The surface this binder covers is built from helices, with a stretch of nonpolar side chains bordered by charged and polar ones. It belongs to a FUSC family protein from an unclassified Mesorhizobium, and the sequence here may be just one domain of that protein.

Target: MSVETALAQLLRMLHRRALNLATLPDDERDPHYDRIRRCCCGAAEHIGQSPDDAAITANSMVEFTRAMVGIIEARHE

The binder is a helical miniprotein of 83 residues.

Starting design: MTLEELVAEIFEKKYPDLLAMMTPEQRKEFIKTVAKLEEATEAGDEEKEQKYYEELLEIFLGSEKLSKEFGEGTVHERGKELA

In silico complex, binder last:
């Protein structure tokens, strides 16, 4: 699988997880963000990123997911 | 407030580090594309969702700094050092 295809699938997964997370109380979301961070970090290392680069990628993916949750909430009150 | 304005507000106020990896033009395209993605999701249009995931990917790949600079240092520190 190319890096391009893998990243597009990751963005799709993160968006779908944000839809589910938006249904949870805010105080129950942190363990899910922690799991997302670890999964994204592992995926980034698997495709050849250094541990430092993988941490940056994982943080960016968590930030994207958090932002999407906020957008979904604001649209649905 | 339009959906595009909401998306911009959330990313700019809460998640500026992600935007800092992008040029001003890329940030505009990113925000527009996220808004279009959410509209496609609300409409249940999976074909458009896939299109917009691929457009978001193109923005990330156009930011060679996101994929190439990870081996040289952290993006957060680079953003502050350039100021």
């Amino acid at each position: 699988m190319s890096v391009e295809t893998a990243l597009a699938q990751l963005l799709r997964m993160l968006h779908r997880r944000a839809l589910n997370l938006a249904t949870l109380p805010d105080d129950e979301r942190d363990p899910h963000y922690d799991r997302i961070r670890r999964c994204c970090c592992g995926a980034a290392e698997h495709i050849g990123q250094s541990p430092d680069d993988a941490a940056i990628t994982a943080n960016s993916m968590v930030e994207f997911t958090r932002a999407m949750v906020g957008i979904i909430e604001a649209r649905h009150e | 407030m339009t959906l595009e304005e909401l998306v911009a507000e959330i990313f700019e106020k809460k998640y500026p580090d992600l935007l800092a990896m992008m040029t001003p033009e890329q940030r505009k395209e990113f925000i527009k594309t996220v808004a279009k993605l959410e509209e496609a999701t609300e409409a249940g249009d999976e074909e458009k969702e896939q299109k917009y995931y691929e457009e978001l990917l193109e923005i990330f790949l156009g930011s060679e700094k996101l994929s190439k600079e990870f081996g040289e240092g952290t993006v957060h520190e680079r953003g502050k050092e350039l100021a």

Every structure and binding outcome here is a prediction from a modelled interface, and none is measured. At the outset, the binder's first helix lies along target Ala67, Gly70, Ile71, Ala74 and Arg75, while its third and fourth helices meet around target His15. Each variant adds one mutation to the best design so far, called the incumbent.

Problem: Is L3Y predicted to raise, lower or preserve binding to the target?

Solution: It lowers predicted binding sharply. Binder Leu3, in the first helix, rests against target Arg75, whose long aliphatic stem can partner a nonpolar side chain. With tyrosine there, the binder cannot be placed reliably. The rigid ring may fit poorly where leucine sits comfortably.

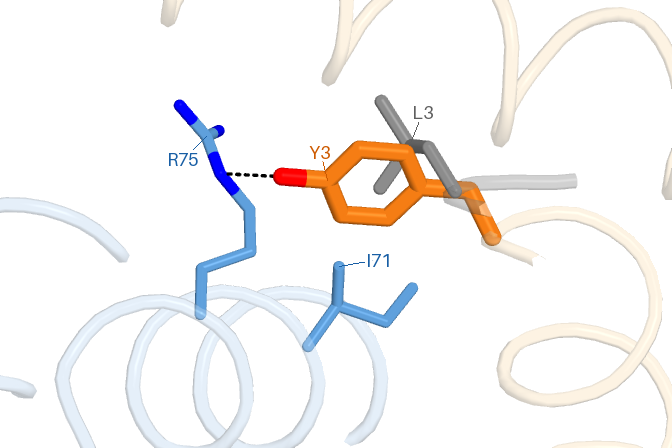
L3Y is shown with the old side chain in gray, the new one in orange, and target Ile71 and Arg75 in blue. These views use one predicted model apiece and draw its polar contacts as dashes; the text counts only contacts that most of the models share.

Problem: Is the F70D variant a stronger or weaker predicted binder than the incumbent?

Solution: Neither, it is about on par, so the incumbent stays. Binder Phe70 sits in a loop and touches target Thr57, whereas aspartate finds no lasting partner. That ring contact apparently contributes little in the starting design.

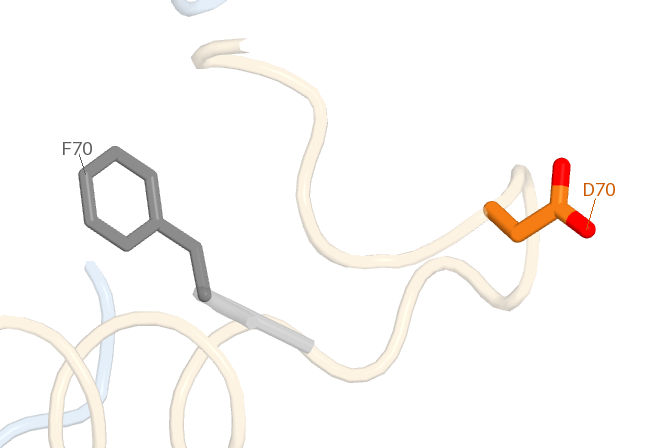
F70D is shown with the old binder superimposed on the new pose.

Problem: Would the K51E variant be preferred over the incumbent for engaging the target?

Solution: No, neither is predicted to bind better. Position 51, in the binder's fourth helix, keeps no hold on the target as lysine or glutamate, which probably explains why reversing its charge matters so little.

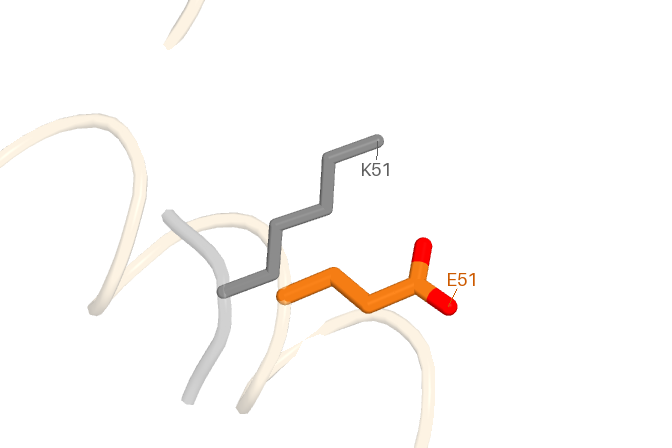
K51E is shown with no target residue near enough to draw.

Problem: Should we expect the V75Y variant to bind less or more avidly than the incumbent?

Solution: About equally avidly, by prediction, and valine stays. Neither residue at this spot in the binder's sixth helix engages the target consistently. Elsewhere, binder Glu69 comes to rest against target Gln49, with no evident benefit.

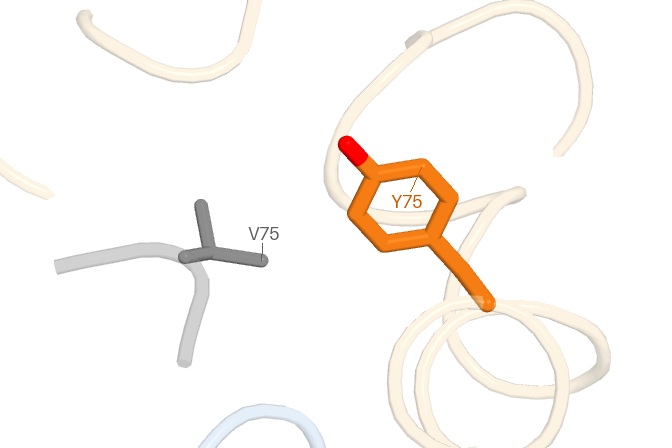
V75Y is shown with the old binder overlaid on the new pose.

Problem: Does L3D raise, lower or preserve modelled binding?

Solution: It lowers modelled binding greatly. Aspartate replaces the first-helix leucine that leans on target Arg75, and no trustworthy pose emerges. An acid beside an arginine might look attractive, but aspartate is short and costly to strip of water. Since tyrosine also fails here, the site seems to need both leucine's shape and its nonpolar character.

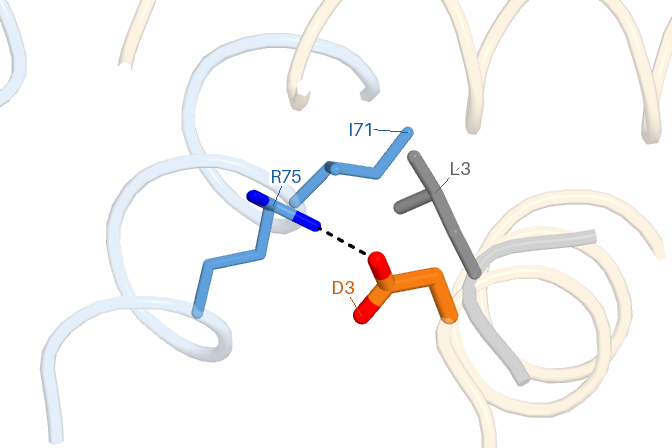
L3D is shown beside target Ile71 and Arg75.

Problem: Is the I10P variant computed to be a stronger or weaker binder than the incumbent?

Solution: Much weaker, in the computed comparison. Binder Ile10 covers target Ala67, Gly70 and Ile71, where the two small residues leave room for a branched side chain. The proline variant has no dependable placement. Proline lacks the backbone amide hydrogen that a helix uses, so it likely distorts the first helix as well as giving up packing.

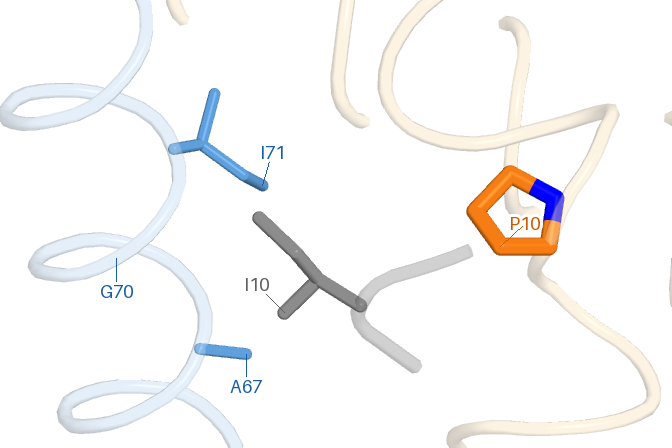
I10P is overlaid on the earlier design's pose, with target Ala67, Gly70 and Ile71.

Problem: Would the predictions prefer the E69L variant over the incumbent?

Solution: Yes, it is predicted to bind better and becomes the incumbent. Glu69, in the binder's fifth helix, has no stable partner on the target. Leucine nestles against target Gln49, Asp53, Ile56 and Thr57 and makes a backbone hydrogen bond with Gln49. It plausibly helps by covering nonpolar atoms while removing a negative charge near Asp53. Binder Phe11 also gains contact with target Phe64, and binder Asp17 adds packing and a backbone hydrogen bond with target Glu63.

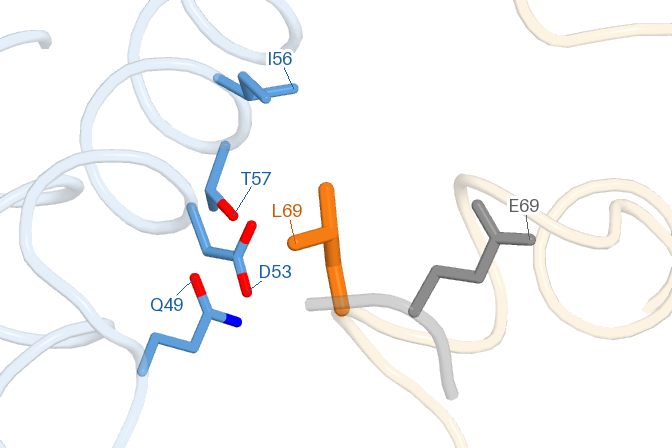
E69L is shown with target Gln49, Asp53, Ile56 and Thr57, the old binder overlaid on the new pose.

Problem: Is the L37T variant expected to bind less or more avidly than the new incumbent?

Solution: Far less avidly, the prediction says. Leu37, in the binder's third helix, presses against target His15, and with threonine the binding arrangement becomes uncertain. Threonine is shorter, more polar and less at home in a helix, and any of these could be responsible.

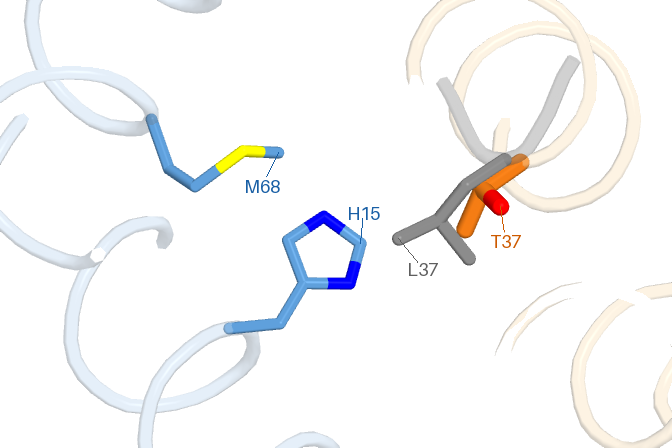
L37T is overlaid on the earlier design's pose, with target His15 and Met68.

Problem: Does Y53F raise, lower or preserve predicted binding?

Solution: It lowers predicted binding by a wide margin. Tyr53, in the binder's fourth helix, lies against target Leu11, Arg12 and His15 and hydrogen bonds to that histidine. Phenylalanine keeps the packing but cannot make the bond, which points to the hydroxyl as the important piece. The recently gained contacts of binder Phe11 and Asp17 also disappear, and a new hydrogen bond from binder Gln50 to target Arg12 does not appear to compensate.

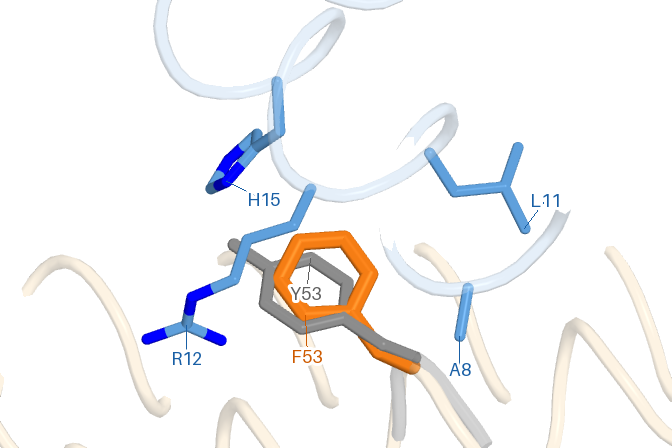
Y53F is shown with target Ala8, Leu11, Arg12 and His15.

Problem: Is the L66F variant a stronger or weaker modelled binder than the incumbent?

Solution: Neither, they are about level, and leucine is kept. In the binder's fifth helix, Leu66 only grazes target Ser60, while phenylalanine meets it more fully. The same binder Phe11 and Asp17 contacts vanish as with Y53F, here without a net penalty, which further implicates the missing hydroxyl in that earlier result.

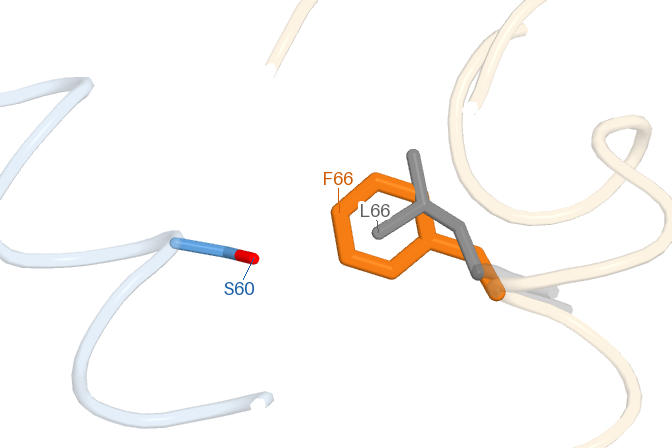
L66F is shown next to target Ser60.

Problem: Would the E39K variant be favored over the incumbent for engaging the target?

Solution: No, predicted binding is about the same. Glutamate and lysine at this position in the binder's third helix both just brush target Arg75, probably too loosely for charge to matter. Binder Phe70 loses contact with target Met61 at no apparent cost.

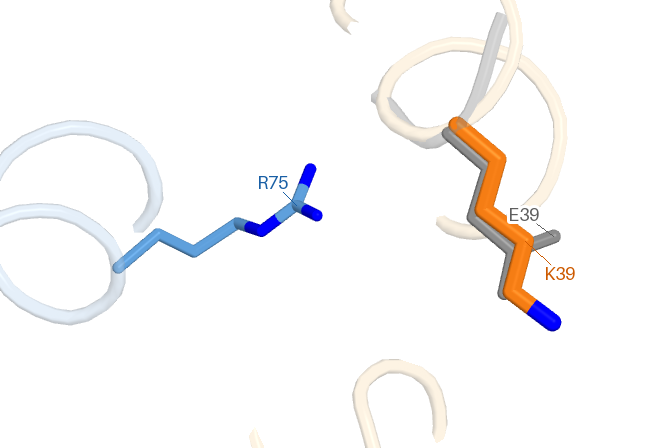
E39K is shown next to target Arg75.

Problem: Does the R78L variant bind less or more avidly than the incumbent when modelled?

Solution: More avidly, as modelled, so R78L is carried forward alongside E69L. Arg78, in the binder's sixth helix, merely skims target Gly48. Leucine settles against target Leu10, Cys40 and Ala43, a nonpolar patch that should suit it better than a charged group. Binder Phe60 and Leu61 also reach target Leu7 as binder Phe70 leaves it, and binder Asp17 gains a hydrogen bond to target Asn59.

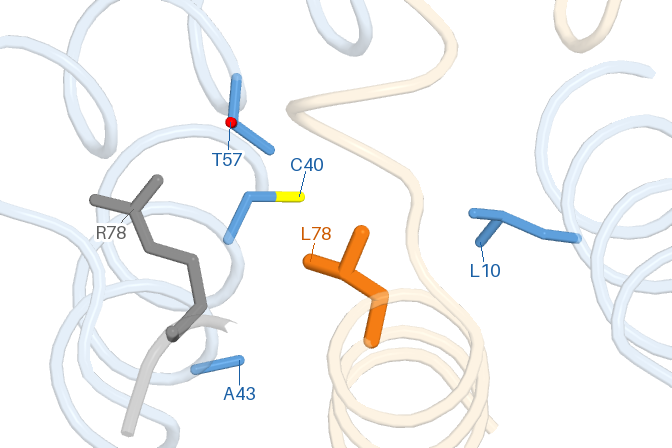
R78L is shown with target Leu10, Cys40, Ala43 and Thr57, the old binder overlaid on the new pose.

Problem: Is E58R expected to raise, lower or preserve binding?

Solution: It roughly preserves predicted binding and is not adopted. Neither glutamate nor arginine at this position in the binder's fourth helix holds a persistent target contact. Binder Leu61 slips off target Glu4, seemingly with little consequence.

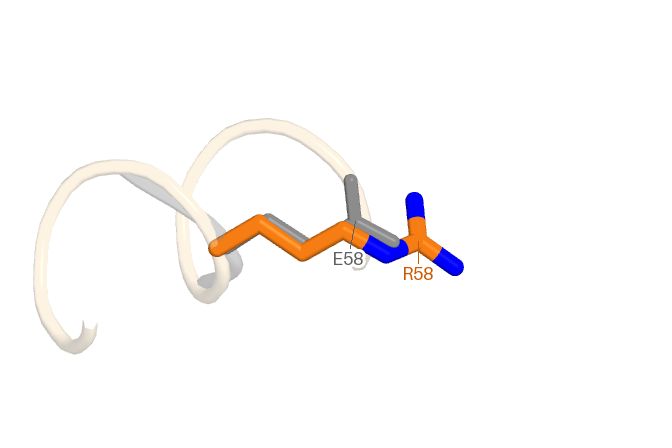
E58R is shown with no target residue within drawing range.

Problem: Is the M21Q variant predicted to be a stronger or weaker binder than the incumbent?

Solution: Far weaker, by prediction. Met21, in the binder's second helix, lies against target Ile56, and glutamine trades that contact for a hydrogen bond to target Ser60. Among other shifts, binder Asp17 loses its hydrogen bonds to target Asn59 and Glu63. The new bond probably cannot repay the lost nonpolar packing and the cost of taking an amide out of water.

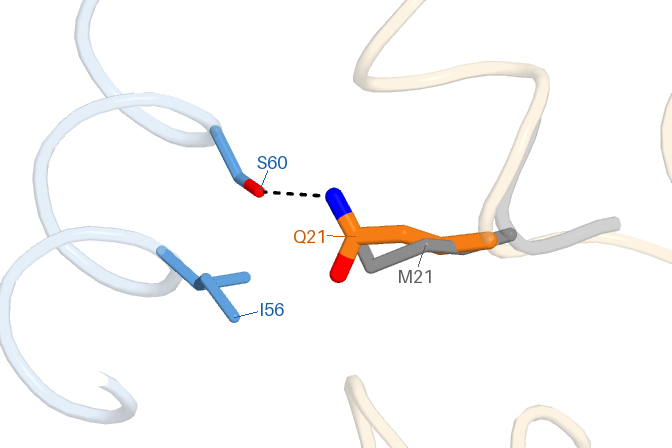
M21Q is shown with target Ile56 and Ser60.

Problem: Would the L69F variant be preferred over the incumbent?

Solution: No, the incumbent is predicted to bind better. Binder Leu69 touches target Asp53 and Ile56 and keeps its backbone hydrogen bond with target Gln49. Phenylalanine gives these up for target Cys40, Ala43, Ala44, Thr57 and Met61, while binder Asp17 loses its grip on target Asn59 and Glu63. Leucine beats both glutamate and phenylalanine here, suggesting that the position wants a nonpolar side chain of moderate size.

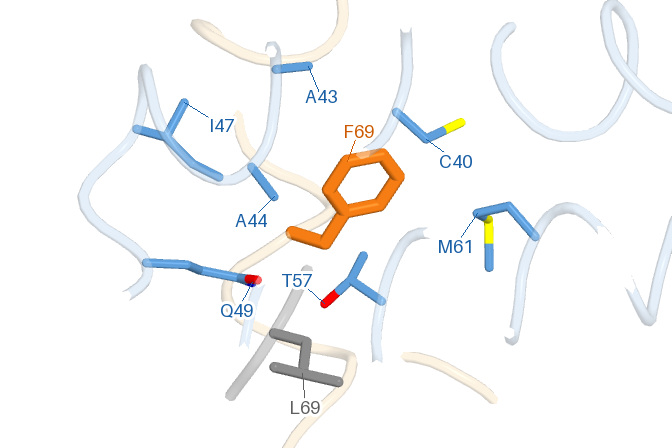
L69F is shown with target Cys40, Ala43, Ala44, Ile47, Gln49, Thr57 and Met61.

Problem: Should we expect the L57A variant to bind less or more avidly than the incumbent?

Solution: More avidly, by prediction, and it becomes the incumbent. In the binder's fourth helix, alanine touches target Glu4, Leu7 and Ala8, just as leucine does. Binder Tyr53 now reaches target Ala8 and binder Glu58 meets target Glu4, so the smaller side chain may let the helices sit closer. The contacts explain this only partly, since that approach brings like charges together and binder Thr74 loses a hydrogen bond to target Gln49.

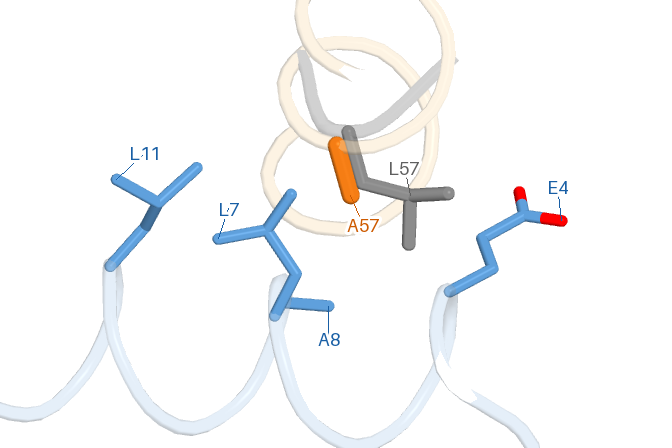
L57A is shown with target Glu4, Leu7, Ala8 and Leu11.

The best design overall combines L57A, E69L and R78L. It is predicted to bind far better than the start, and its interface is modelled with confidence.

Final design: MTLEELVAEIFEKKYPDLLAMMTPEQRKEFIKTVAKLEEATEAGDEEKEQKYYEELAEIFLGSEKLSKLFGEGTVHELGKELA

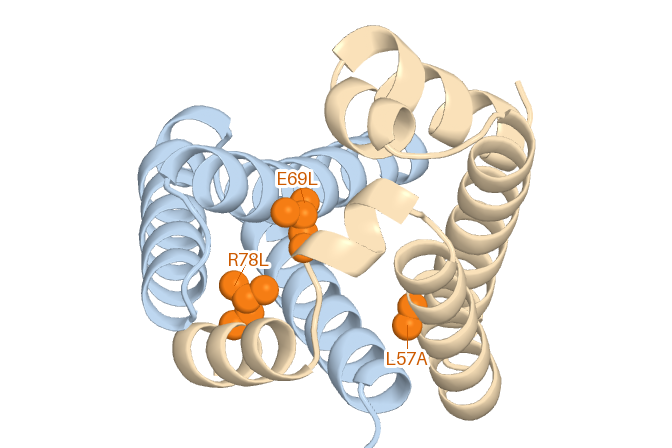
The whole final complex is shown with the target in pale blue, the binder in pale orange, and the side chains changed by L57A, E69L and R78L as orange spheres.

Against this target, the predictions favor nonpolar side chains sized to their sites. Binder Leu3 and Ile10 hold the first helix along the target stretch from Ala67 to Arg75, and binder Met21 and Leu69 cover target Ile56. Binder Leu78 occupies the patch at target Leu10 and Cys40, while a small alanine does better than leucine at binder position 57. Around target His15, the favored pairing is binder Leu37 for packing and binder Tyr53 for both its ring and its hydrogen-bonding hydroxyl.

The predictions are largely indifferent to charge reversals at binder positions 39, 51 and 58. They advise against proline within the first helix, against the aromatic replacements tried at binder positions 3 and 69, and against removing the hydroxyl of binder Tyr53. They also disfavor trading the nonpolar residues at binder positions 3, 21 and 37 for polar ones, even where a hydrogen bond or an opposite charge seems to be on offer.